# Tuning a nanobody against a polyketide cyclase

The target is a polyketide cyclase from Pseudoponticoccus marisrubri, or possibly one domain of it.

Target sequence: MFLDPNWHFVQRDMLFEIRKYDEVTNGCWRNTQTSVDRVSLELVRSQASIVEVQLRAATVVITALGYEINSTNCAVTVRTEVYAPHRVDASVDGYPITAVFPSLLWEQTAILTGPKRTMSGRVAETHTKHIRKFLIELSQKARELRTTALGTR

Starting nanobody: EVQLVESGGGTVQPGGSLRLSCEVSGTDFTIPGMGWDRQAPGKQRELVATIFKSGSLLYADSVKGRFAISRDKDKNTVYLEMNNLKPEDTAVYYCDVAWRNLRTGILKMSWGQGTQVTVSS

Predicted starting complex, target first:
Amino acid sequence: MFLDPNWHFVQRDMLFEIRKYDEVTNGCWRNTQTSVDRVSLELVRSQASIVEVQLRAATVVITALGYEINSTNCAVTVRTEVYAPHRVDASVDGYPITAVFPSLLWEQTAILTGPKRTMSGRVAETHTKHIRKFLIELSQKARELRTTALGTR
Amino acid sequence: EVQLVESGGGTVQPGGSLRLSCEVSGTDFTIPGMGWDRQAPGKQRELVATIFKSGSLLYADSVKGRFAISRDKDKNTVYLEMNNLKPEDTAVYYCDVAWRNLRTGILKMSWGQGTQVTVSS
């Protein structure tokens, strides 16, 4: 779901950084690299570039938090967030400075319950679905903003 | 920048087999993922299979169980073994590569020029 920030930086060659947070215990999420791999694939297939730490890059944060309900079942919260750099110009003792803060741009959350044996695959598929949805919505939002800004239909 | 060279396409009868290969060349790069796309006449390009450096594999549902992807890390070469081919597998097959430039750290996607696979009905 998009939060309504400035989208003027949306462009075909967008830069992304990916961060992963694994707060799942008891084996309810294994192969966490699978989620990173799949999200990375979706981003680069959309002609984005993925970078290692850059102030101009948007940040995709993929998270899972969860636990065993019992010996055979898990409950896992799966979250995908996209942050954009927000620049603030300020002055300290008359000297100009620029500060960059991450602003939440988009987020999606899902709650999965079910067999421990299949949970890791379902988490990876959920992260994949989230980033695909983000990319579709991003493309649609960018078109709407360009149309409004240019005054053309 | 990387260069991709596909080979192994051709014409086969239904039920036949083909093996595609794609060699990646260039300087100062690594390859976290490699795979294959295809585009049939009048249709959109679709992902067929991907193999990641992490060991993960990804297949389109339409080819699962019939196609097998593998890579040779020493040669930066990816293979697609296509078995039990059907007329609907007729398409141009493109090698795809997610590659990282070691000088800039930037990860990008590149596609090859394509190789034709035809399954005659």

The target's site runs from a helix (D37, R38, S40, L41, V44, R45) through a loop (Q47, A48) into a strand (S49, I50, V51), followed by E52. The nanobody's CDR2 meets target D37 and L41, its framework and CDR3 surround R45, and CDR3 also reaches the strand.

Numbering is sequential along each chain, not an antibody scheme, and every edit is in the binder. All structures and effects come from computational prediction, not measurement.

## Trial 1: G33→A

Problem: G33 in CDR1 has no stable target contact. Should G33→A be considered a predicted gain-of-binding variant?

Solution: Yes, it gains predicted binding and becomes the running best. A33 makes no stable contact either, and binder S54 loses its hydrogen bond to target D37, so contacts do not explain the gain. Alanine may stiffen the loop.

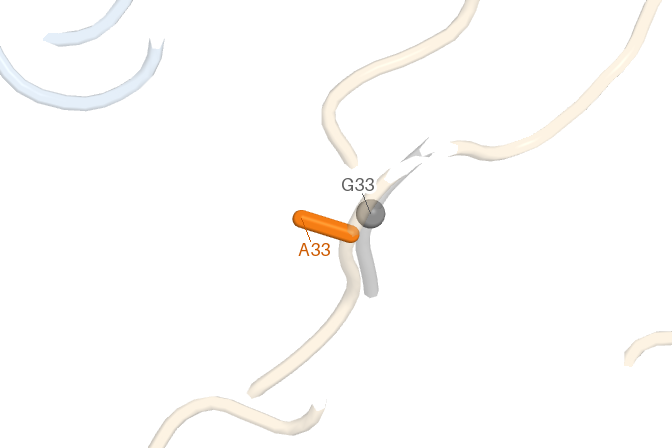
G33→A, with the old residue gray and the new orange; target residues, otherwise blue, are too distant to appear. These views use one predicted model apiece and draw its polar contacts as dashes; a bond that most other predictions lack is treated as absent in the text.

## Trial 2: F52→Y, S54→A, D96→T, L107→Q

Problem: In CDR2, F52 rests against target D37 and L41, while S54 grazes that aspartate. In CDR3, D96 forms a salt bridge with target R45, and L107 covers V44 and I50. How is this variant predicted to bind compared with the running best?

Solution: More weakly, so it is dropped. Y52 keeps its contacts, A54 has none, and T96 only grazes R45. Q107 retains a backbone hydrogen bond to I50 but leaves V44. Lost hydrophobic contact is one possible cause.

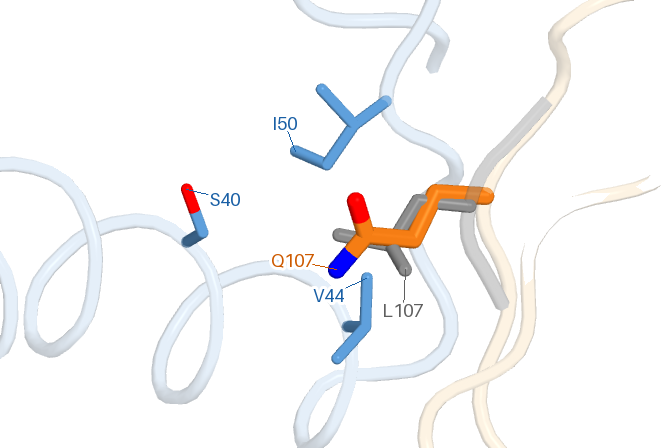
L107→Q beside target S40, V44 and I50.

## Trial 3: D96→T

Problem: Binder D96 pairs with target R45. Is predicted binding preserved, improved, or reduced following D96→T alone?

Solution: Improved, and T96 joins A33 in the running best, despite making no stable contact. The binder's own D37 also pairs with R45, so a second acid may cost more to strip of water than it repays.

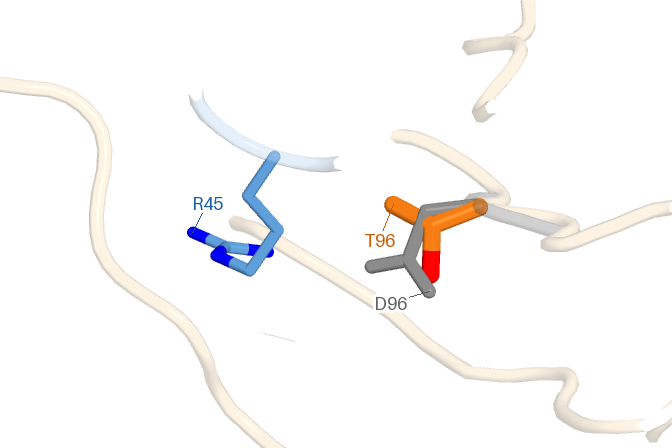
D96→T beside target R45.

## Trial 4: R100→K, L107→I, K108→R, M109→N

Problem: In CDR3, R100 grazes target I50 and E52, and K108 grazes V44 and S49. L107 covers target V44 and I50, and M109 covers V44 and R45. Is this variant predicted to outperform the running best at binding?

Solution: No, it underperforms. K100 gains a salt bridge with E52 and R108 a hydrogen bond to S49, but I107 leaves V44 and N109 leaves R45. The polar gains perhaps fail to replace the lost packing.

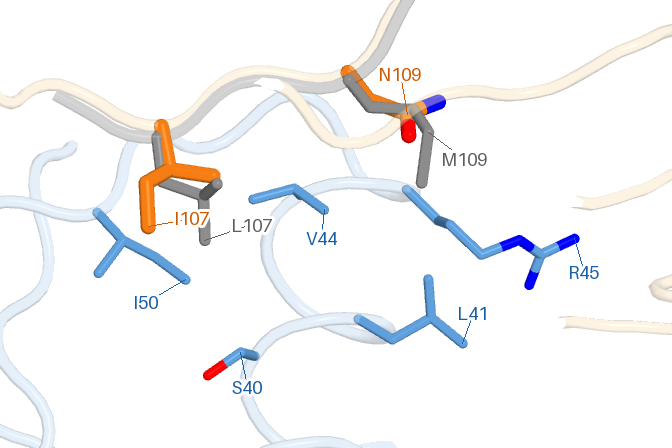
L107→I and M109→N near target V44, R45 and I50.

## Trial 5: F52→R

Problem: The F52 ring in CDR2 lies against target D37 and L41. Is F52→R expected to keep, gain or lose binding?

Solution: It is likely to lose a great deal. R52 holds L41 but leaves target D37 and approaches target R38. Binder A33 replaces T50 against L41. Charge repulsion and the uncovered aspartate plausibly hurt in this setting.

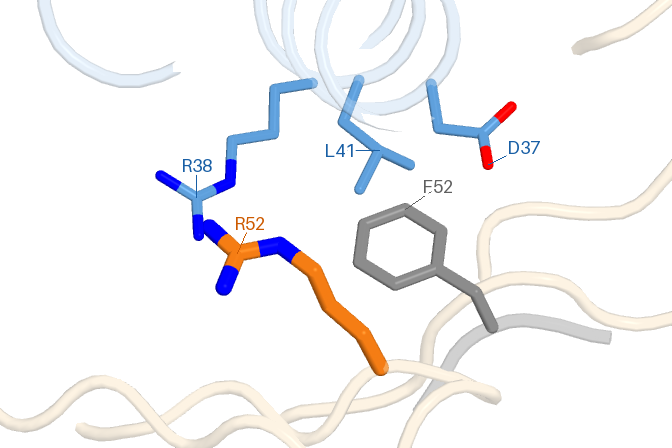
F52→R among target D37, R38 and L41.

## Trial 6: S56→Y, L58→R, L107→I, K108→R

Problem: In CDR2, S56 brushes target T34 and L58 leans on R38. In CDR3, L107 covers target V44 and I50, while K108 brushes V44 and S49. Should this be considered a predicted gain-of-binding variant?

Solution: No, predicted binding falls sharply. Y56 and R108 hydrogen-bond to target R38 and S49, respectively. R58 pairs with target E42 but nears the positive R132, and I107 leaves V44. These last two changes may outweigh the new bonds.

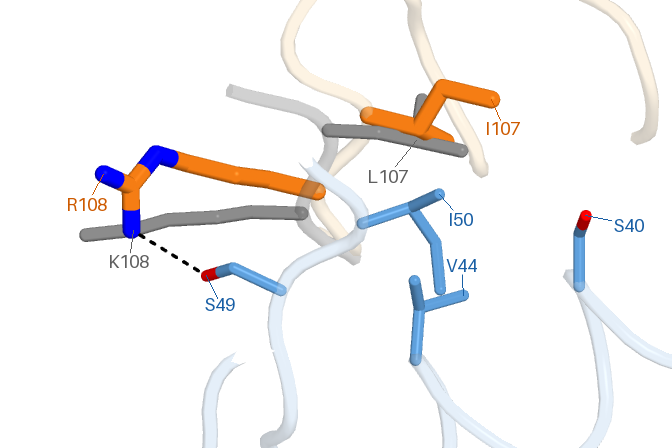
L107→I and K108→R near target V44, S49 and I50.

## Trial 7: P32→F

Problem: P32 in CDR1 makes no lasting target contact. How is P32→F predicted to bind compared with the running best?

Solution: About as well, so it is not kept. F32 reaches target D37 and S40, and binder M109 adds contact with target L41. The extra packing brings no evident benefit here.

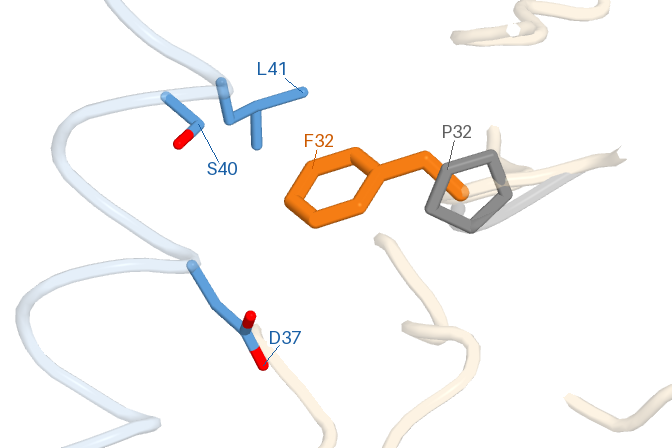
P32→F beside target D37, S40 and L41.

## Trial 8: K108→Y

Problem: K108 in CDR3 only skims target V44 and S49. Is predicted binding preserved, improved, or reduced following K108→Y?

Solution: Greatly reduced. Y108 skims the same residues and binder M109 gains target L41, so contacts do not explain the loss. An aromatic ring here might disturb the loop.

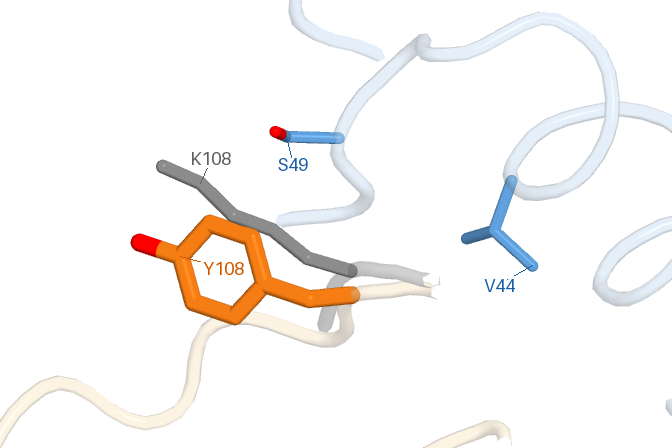
K108→Y beside target V44 and S49.

## Trial 9: L58→K, W99→Y, L107→I, K108→R

Problem: L58 leans on target R38, while W99 in CDR3 has no stable partner. L107 covers target V44 and I50, and K108 skims V44 and S49. Is this variant predicted to outperform the running best?

Solution: No, it underperforms badly. R108 hydrogen-bonds to S49 and Y99 stays out of contact. K58 nears target R132, I107 leaves V44, and framework W111 comes off target R45. Repulsion and lost packing may both contribute.

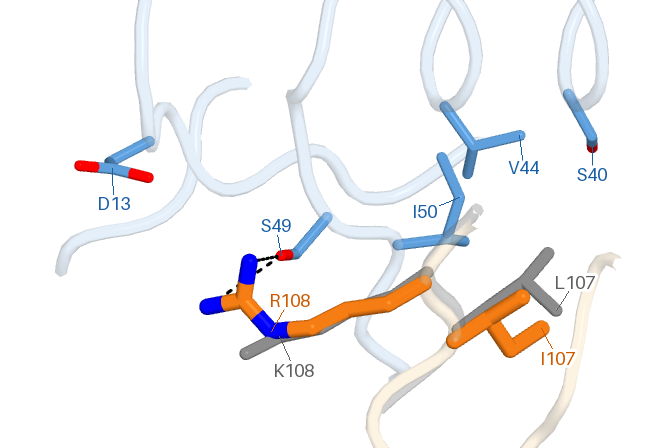
L107→I and K108→R with target S40, V44, S49 and I50.

## Trial 10: A98→Q

Problem: A98 in CDR3 just reaches target V44. Is A98→Q expected to keep, gain or lose binding?

Solution: It is likely to keep it, and the running best stands. Q98 lies more fully against V44, suggesting room for a longer side chain but little reward for this one.

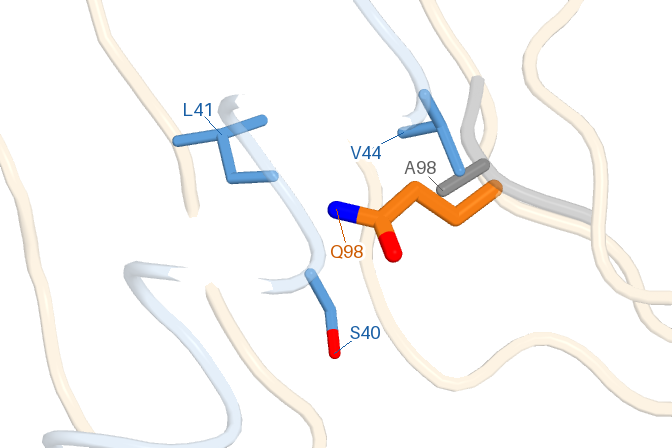
A98→Q near target S40, L41 and V44.

## Trial 11: L58→Y, L107→W, K108→W, M109→W

Problem: L58 contacts target R38, while binder residues 107–109 run along target V44, R45, S49 and I50. Should this be considered a predicted gain-of-binding variant?

Solution: No, it loses predicted binding heavily. The nanobody cannot be placed reliably, so its new contacts are unknown. Three consecutive tryptophans may be too bulky to fit.

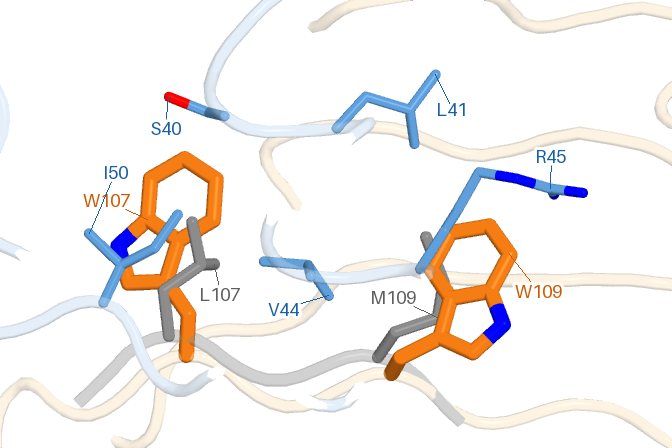
L107→W and M109→W with target L41, V44, R45 and I50.

## Trial 12: R100→L

Problem: R100 in CDR3 lightly touches target I50 and E52. How is R100→L predicted to bind compared with the running best?

Solution: More weakly. L100 makes no stable contact. A positive charge near E52 may help even without a persistent salt bridge.

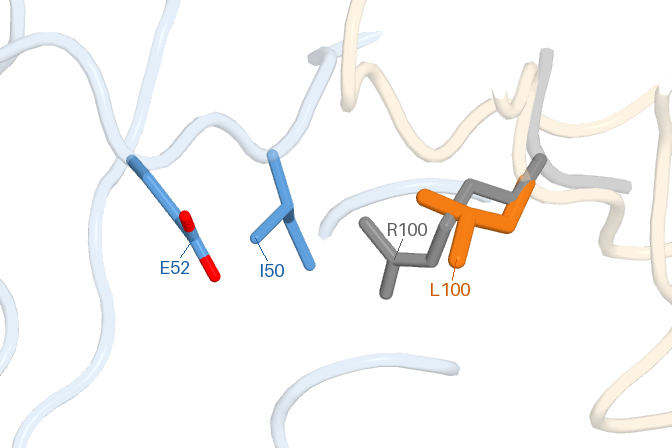
R100→L near target I50 and E52.

## Trial 13: L58→E, R100→K, L102→R, M109→R

Problem: L58 contacts target R38, and R100 grazes I50 and E52. L102 in CDR3 has no stable partner, while M109 covers target V44 and R45. Is predicted binding preserved, improved, or reduced following these edits?

Solution: Greatly reduced. E58 pairs with target R132, K100 and R102 make no stable contact, and binder F52 leaves target D37. R109 keeps methionine's contacts but puts positive charge beside R45, a plausible though untested cause.

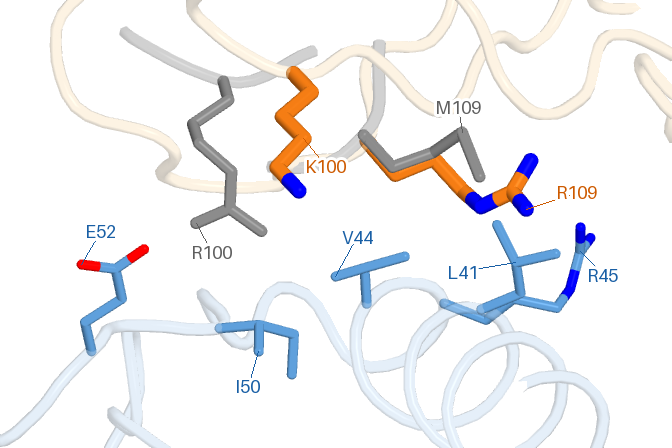
M109→R and R100→K with target V44, R45, I50 and E52.

## Trial 14: R100→K

Problem: Binder R100 sits at the fringe of target I50 and E52. Is R100→K alone predicted to outperform the running best?

Solution: No, they perform alike, and the edit is not kept. K100 still grazes E52. Since leucine does worse, the shared positive charge seems to matter.

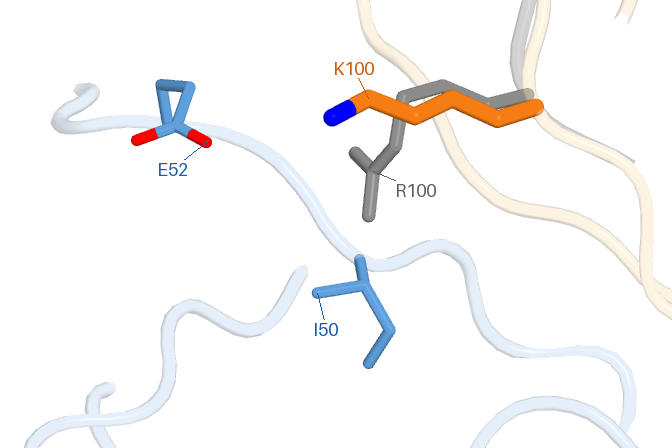
R100→K near target I50 and E52.

## Trial 15: L102→R

Problem: L102 in CDR3 has no lasting target contact. Is L102→R expected to keep, gain or lose binding?

Solution: It is likely to keep it, leaving the running best unchanged. R102 also finds no partner, so this position probably lies outside the interface.

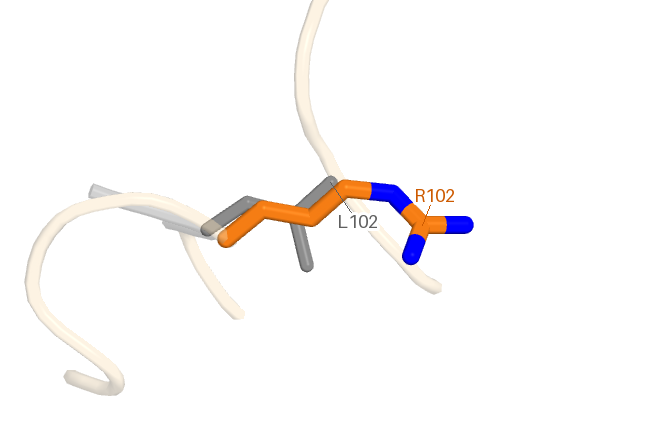
L102→R, with no target residue near enough to draw.

## Trial 16: P32→F, F52→R, W99→H, R100→K

Problem: Binder P32 and W99 lack stable contacts, F52 rests on target D37 and L41, and R100 grazes target I50 and E52. Should this be considered a predicted gain-of-binding variant?

Solution: Yes, it gains predicted binding and becomes the running best. F32 covers target D37, S40 and L41, and binder A33 replaces T50 against L41. R52 touches L41 and again sits near target R38. H99 has no stable contact, and K100 grazes E52.

Alone, F52→R is very harmful, while P32→F and R100→K are neutral. F32 may cover the surface that R52 vacates, but W99→H is never tried alone, so no single edit earns the credit.

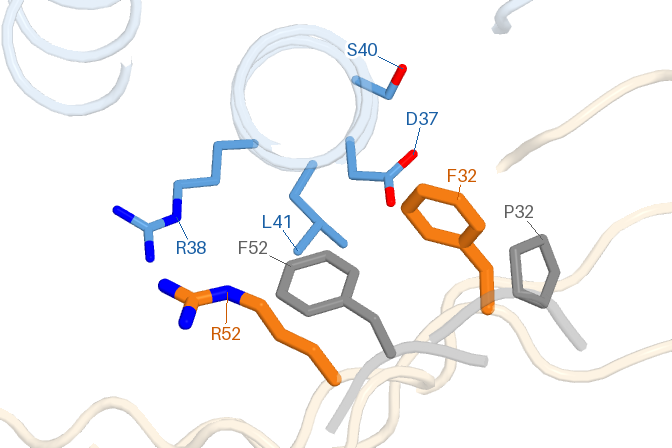
F52→R and P32→F with target D37, R38, S40 and L41.

## The resulting design

The overall best comes from trial 16 and carries P32→F, G33→A, F52→R, D96→T, W99→H and R100→K. Its predicted binding is far better than the start's, with moderate confidence in the modelled interface.

Final sequence: EVQLVESGGGTVQPGGSLRLSCEVSGTDFTIFAMGWDRQAPGKQRELVATIRKSGSLLYADSVKGRFAISRDKDKNTVYLEMNNLKPEDTAVYYCTVAHKNLRTGILKMSWGQGTQVTVSS

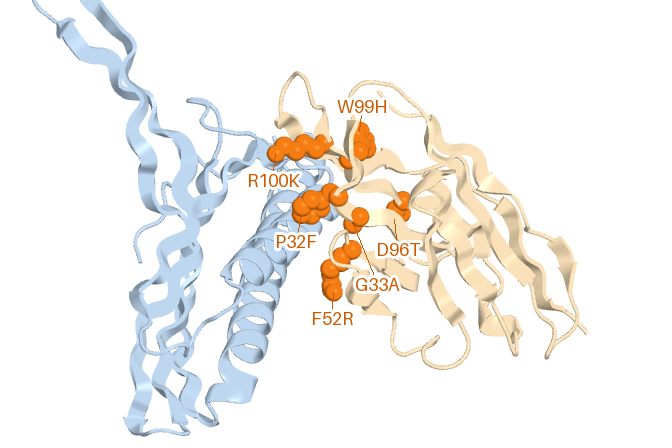
The final complex, with the target pale blue, the binder pale orange and side chains that differ from the start as orange spheres.

## What this target wants

The predictions favor hydrophobic cover along the helix and strand. Binder F32 and A33 gather at target L41, L107 and M109 share V44, and I106 meets V51. L107 also hydrogen-bonds to I50 through the backbone. Target R45 is held by binder D37, L47, M109 and W111, and threonine is favored over a second acid at binder position 96. At position 100, arginine or lysine suits the neighborhood of target E52.

The predictions disfavor tyrosine at binder position 108, leucine at 100, and arginine at 52 without its accompanying edits. Every variant replacing binder L58, L107 or M109 also fares worse, although always with other edits present. The safer course is to keep those hydrophobic residues, avoid trading their packing for polar bonds, and be wary of positive charge near the target's arginines.